User: Here are a target and a nanobody to edit against it.
Target, the ribonuclease toxin immunity protein CdiI from Stenotrophomonas: MYIQNKYLFEERPDTSNPAWIVKRYFDEVYDSGHFVHVVSLLAKRWGYTTDDVACHFPDHDSFFEEDRFEGVQFIVALPLPQPDEVVVSDAEFVAWLQESCRRYLLKHPSDEAEISEALGQLATWFIPER
Starting nanobody, numbered sequentially: EVQLVESGGGLVQPGGSLRLSCAASGFTIRRYALAWFRQAPGKEREGVSGIKVLTGRTYYADSVKGRFTISSDNAKNTVYLQMNSLRPEDTAVYYCARIASSAYPEDERDRYTYWGKGTLVTVSS

Backbone model:
């Protein structure tokens, strides 16, 4: 059985809404075939970059001053003539990661244990608000 | 194996120009940040310019803004530093580096900065 739908979120994004950048990131990661591995990286606050999209965490000691932001940065570089980006809060990032995992498991229910283990890494750093 | 090979250094008169090249092998520059550093005799190594290749975003030290331009060529896997209006105080060994970032680790080695061996630039009358 093969999977015909390459998108967790949307094939045709609404680019007037900055959330499209986050959705595109996770859709590109899903299409790459490495989704579970990337979830394990992001849950540890390790970024992941492809030739087209990126997810970056802040680095206040970075050579590049632009890395000294608060939250989590998502970038879409290709196919845009200029890259576009959005920075979301840590809470928003966790919500997006969990929603992308929920959608992934609808298509790949046998990966539940691996996804749950990967998301468990969030507890090492993320403290939910009450 | 990650390698960075600088070239294009030499002797130039004040006001002159040079173009440095940093040829990368063992990785694809597109997913990484690369930078030029320099070290003059008796001084600490200092950052000169950097580029995040995916987005094309650049950094310049205040001392070189308007005179130096960093660029990249993905097809050649190479980063360049165009140095114009050179001054005697630009005399240094220039090093190319692939900058460590938590944003890029597909394995633990991506968390380290890698350095070239350097190329000498001398600006002198």
Where do they meet?

Expert: The nanobody's CDR1 and CDR2 cover the target's aromatic Phe63 and Phe64 and acidic Asp51, Glu66, Asp67 and Glu85, while CDR3 lies against target Trp46, Gly47 and His56. All structures and outcomes here are model predictions, so experiments might show otherwise.

User: What does A103N/P105A do?

Expert: It outperforms the start in silico and becomes the working design. In CDR3, Ala103 touches only target His56, whereas Asn also reaches Phe57 and hydrogen-bonds to its backbone. Ala105 gives up proline's contact with target Trp46, which binder Ser102 picks up. The new bond plausibly helps, though the edits are not separated.

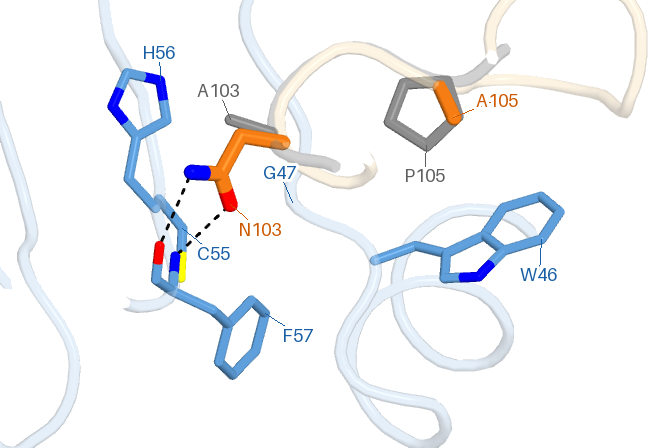
A103N/P105A near target Trp46, His56 and Phe57, with old side chains gray, new ones orange and target residues blue. Throughout, dashed lines are the polar contacts of just the one model drawn; some don't hold up in repeat predictions, and the text doesn't count them.

User: What about A35M?

Expert: This edit is predicted to be beneficial and is carried forward. In CDR1, Ala35 meets only target Phe63, while Met reaches Phe64 too. Its longer, flexible, nonpolar side chain probably fills space beside the rings.

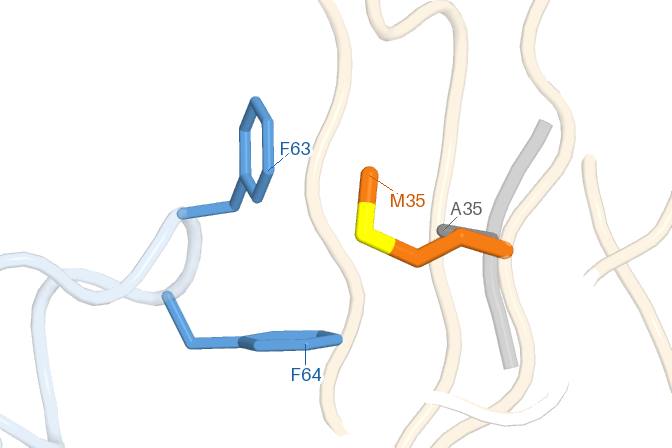
A35M beside target Phe63 and Phe64.

User: And R31H/G50L?

Expert: The design underperforms badly in silico. In CDR1, His31 trades arginine's salt bridge with target Asp51 for hydrogen bonds. In CDR2, Leu50 leans on target Phe64, which Gly only grazes, but binder Ala33 and Lys52 lose that ring. Lost charge or crowding could be responsible.

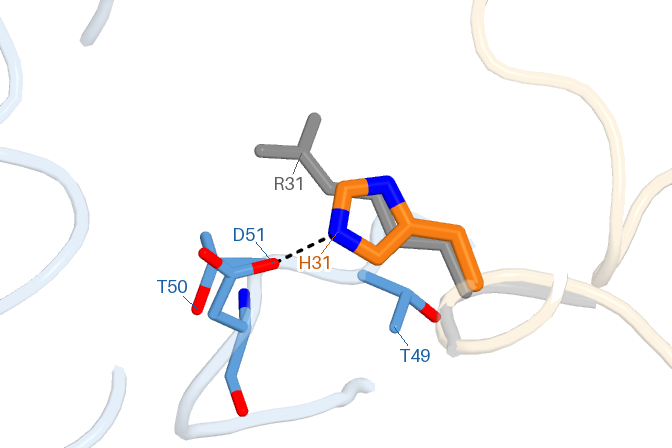
R31H near target Thr49, Thr50 and Asp51.

User: How does R31H/N103Y fare?

Expert: It is predicted to be strongly deleterious. His31 again replaces the salt bridge to target Asp51 with hydrogen bonds. Tyr103 stays against target His56 but loses the bond to the Phe57 backbone. Either loss may matter.

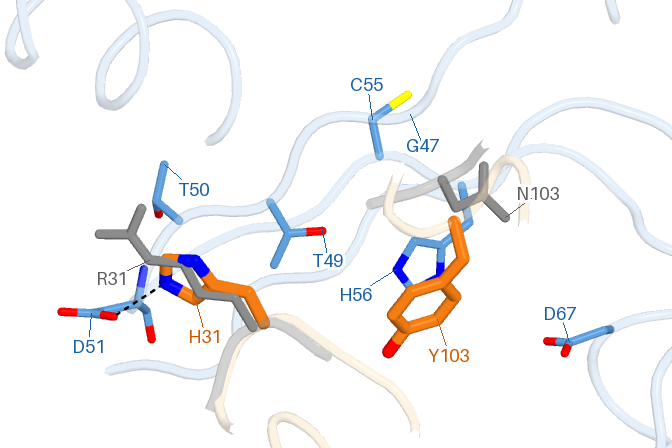
R31H/N103Y with target Thr50, Asp51 and His56.

User: What happens with K52V/L54R?

Expert: This CDR2 pair underperforms the working design by a wide margin in silico. Val52 keeps target Phe64 but, being short and uncharged, loses lysine's salt bridges to Glu66 and Asp67. Arg54 only brushes target Ala77, where Leu rests. New salt bridges elsewhere apparently cannot compensate.

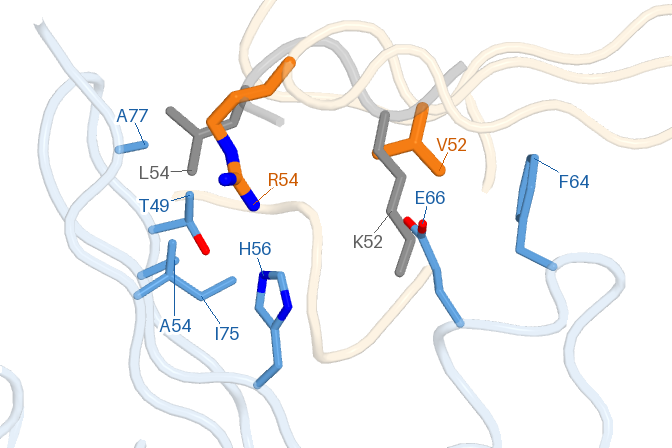
K52V/L54R among target Phe64, Glu66, Ile75 and Ala77.

User: What does R111Y/Y112K give?

Expert: The prediction is beneficial, and both CDR3 edits join the working design. Tyr111 only skims target Trp46, which Arg lies against, and neither residue at 112 holds a steady contact. Binder Leu54 gains target Asp52, but the contacts do not really explain the improvement.

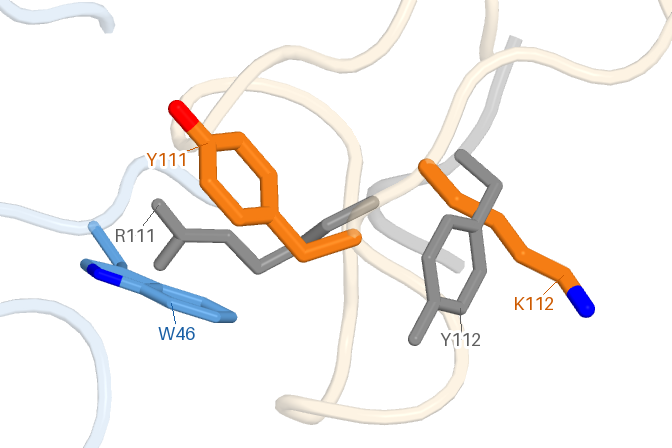
R111Y/Y112K with target Trp46.

User: And L54F/R57I?

Expert: In silico, it underperforms. Phe54 touches more of the target than Leu, including Val53 and Ile75, but binder Thr55 loses target Ile75 and Pro83. Ile57, also in CDR2, stays against target Glu66 without arginine's salt bridge to Glu85. Binder Lys52 also loses its bridge to Glu66, so extra bulk may come at the expense of charge pairing.

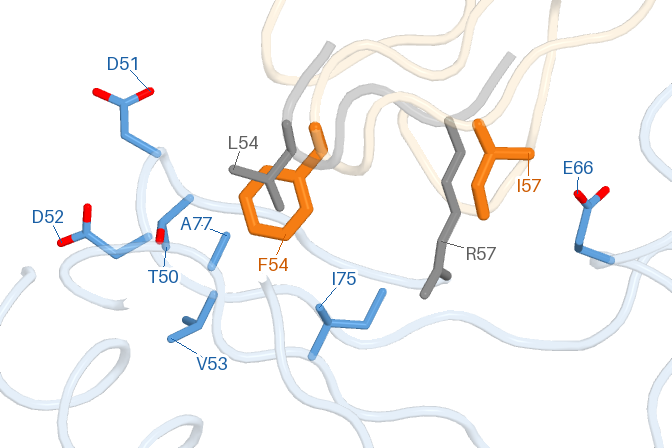
L54F/R57I near target Asp52, Val53, Glu66 and Ile75.

User: How about L54R/Y59W?

Expert: A strongly deleterious effect is predicted. Arg54 swaps leucine's packing for hydrogen bonds to the backbone of target Thr50 and Asp51. In CDR2, Trp59 keeps tyrosine's contacts with target Phe63 and Phe64 and adds a bond to the Phe63 backbone. However, binder Arg30 loses its bond to the Asp51 backbone and Arg31 leaves target Thr50, suggesting that CDR1 is unsettled.

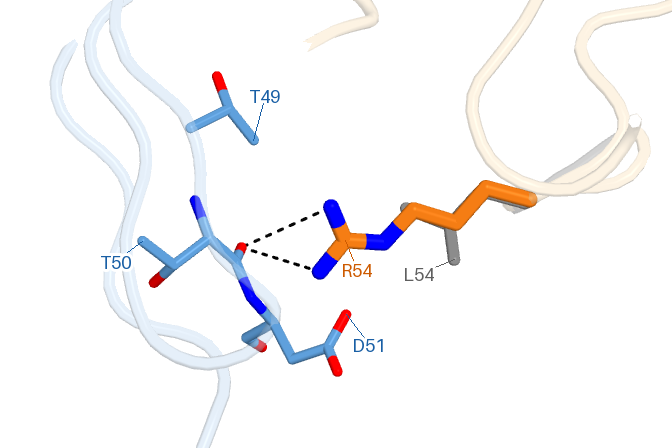
L54R near target Thr49, Thr50 and Asp51, with the old binder laid onto the new pose.

User: What does N103V do alone?

Expert: It underperforms heavily in silico. Val keeps target His56, but its side chain cannot hydrogen-bond, and the link to Phe57 disappears. Binder Ser102 and Ala105 also leave target Trp46, so asparagine probably helps position this stretch of CDR3.

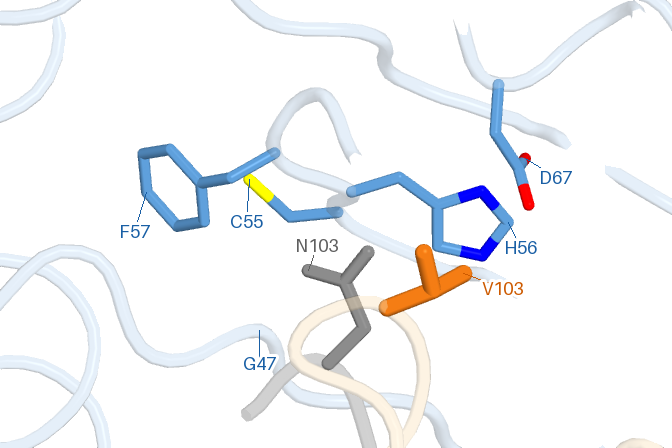
N103V beside target Cys55, His56 and Phe57.

User: And R30N/N103D?

Expert: The pair is predicted to be highly deleterious. In CDR1, Asn30 touches target Asp51 without arginine's bond to its backbone. Asp103 loses target Phe57 despite resembling Asn in shape, perhaps because a carboxylate cannot donate a hydrogen bond. Neither edit can be singled out.

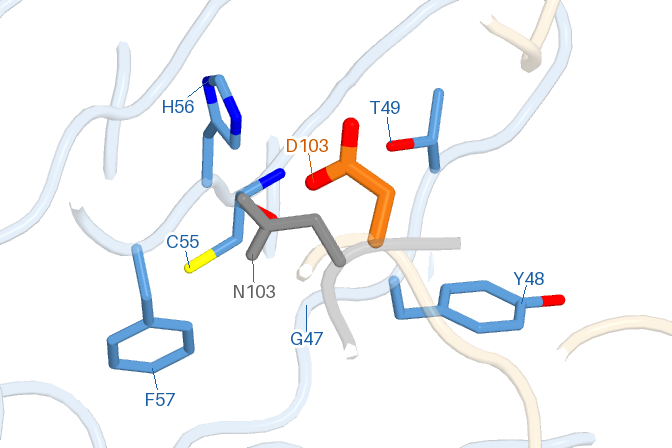
N103D near target Cys55, His56 and Phe57.

User: What about N103T?

Expert: This design falls far short, underperforming in silico. Thr keeps target His56 but loses Phe57, and binder Ser102 again leaves target Trp46. Polarity alone seems insufficient: like Tyr, Val and Asp, Thr fails to reproduce the bond that asparagine's amide geometry allows.

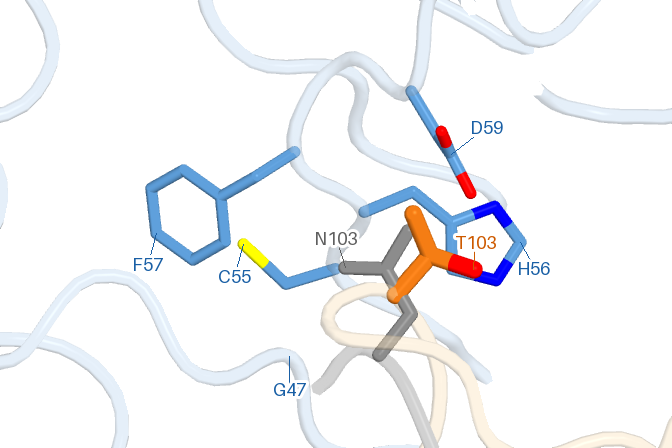
N103T beside target His56 and Phe57.

User: How does K52R compare?

Expert: It is predicted to be deleterious. Arg keeps lysine's salt bridges to target Glu66 and Asp67 and adds a hydrogen bond to His56, while binder Leu54 loses target Asp52. The contacts offer no clear cause, though the broader side chain may fit less comfortably.

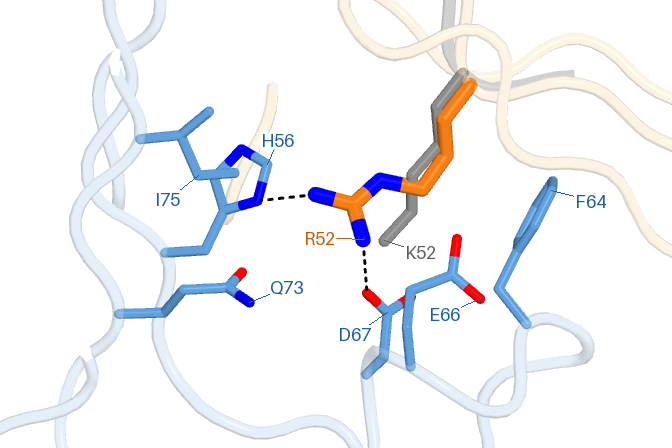
K52R among target His56, Phe64, Glu66 and Asp67.

User: What comes of R30N/S102G?

Expert: The design underperforms sharply in silico. Asn30 retains the bond to the target's Asp51 backbone but not arginine's packing. Gly102 preserves the backbone bond to target Gly47 but loses Trp46. Reduced packing or a looser CDR3 might outweigh the hydrogen bonds gained elsewhere.

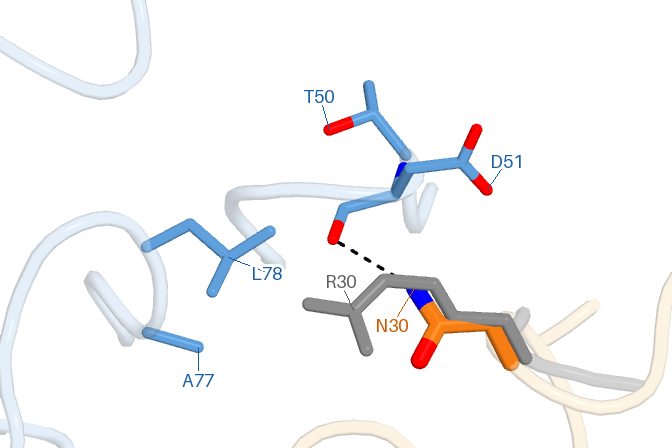
R30N near target Thr50, Asp51 and Ala77.

User: And R31Y?

Expert: The predicted effect is strongly deleterious. Tyr spreads over target Thr49, Thr50 and Asp51 and hydrogen-bonds to Asp51, but arginine's salt bridge is gone. Together with the histidine designs, this suggests that positive charge matters more here than added contact.

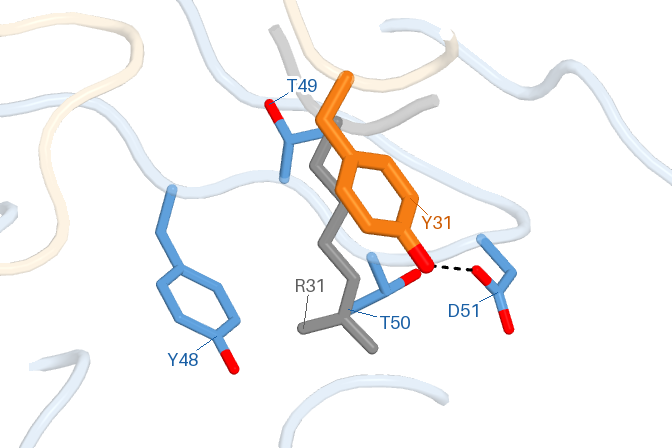
R31Y beside target Thr49, Thr50 and Asp51.

User: What does T55P/R57K do?

Expert: It underperforms severely in silico. Pro55 keeps threonine's contacts with target Ile75 and Pro83, though it may strain CDR2. Lys57 remains positive and touches target Glu66, yet loses the Glu85 salt bridge, possibly for lack of reach. Either edit could be the cause.

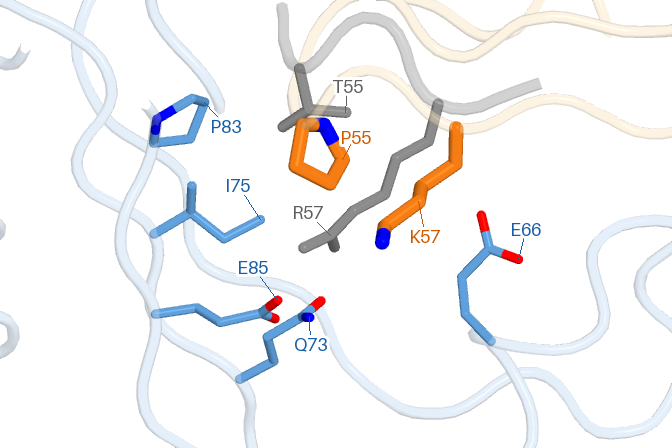
T55P/R57K near target Glu66, Ile75, Pro83 and Glu85.

User: And L54F alone?

Expert: It is predicted to be deleterious, even with binder Arg57 intact. Phe gives up target Asp51 and adds Thr49, Val53, Ala54 and Ile75, while binder Thr55 again loses target Pro83. The ring probably displaces its neighbor in a space better suited to leucine.

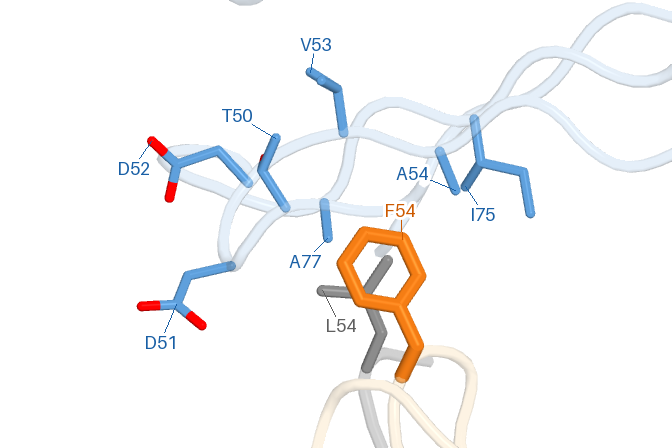
L54F among target Asp52, Val53, Ile75 and Ala77.

User: Which design comes out best?

Expert: The one carrying A35M/A103N/P105A/R111Y/Y112K, which far outperforms the start in silico and has a confidently predicted interface.
Its sequence: EVQLVESGGGLVQPGGSLRLSCAASGFTIRRYALMWFRQAPGKEREGVSGIKVLTGRTYYADSVKGRFTISSDNAKNTVYLQMNSLRPEDTAVYYCARIASSNYAEDERDYKTYWGKGTLVTVSS

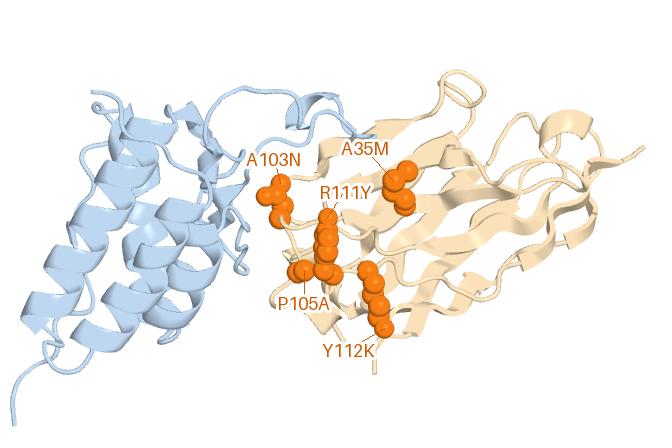
The final complex, with the target pale blue, the binder pale orange and side chains that differ from the start as orange spheres.

User: So what does this target want from a binder?

Expert: The predictions favor positive side chains facing its acids: binder Arg31 at target Asp51, Lys52 at Glu66 and Asp67, and probably Arg57 at Glu85, with Arg30 against the Asp51 backbone. Target Phe63 and Phe64 suit hydrophobic cover from binder Ala33, Met35, framework Phe37 and Tyr59, while binder Leu54 and Thr55 supply modest bulk near target Ala77, Ile75 and Pro83. In CDR3, the predictions favor Asn103 bonding to the target's Phe57 backbone, with binder Ser102 and Ala105 against target Trp46.

They disfavor trading salt bridges for neutral contacts, enlarging binder position 54 or replacing Asn103. Even keeping the charge, as in K52R, does not guarantee an equally good predicted fit.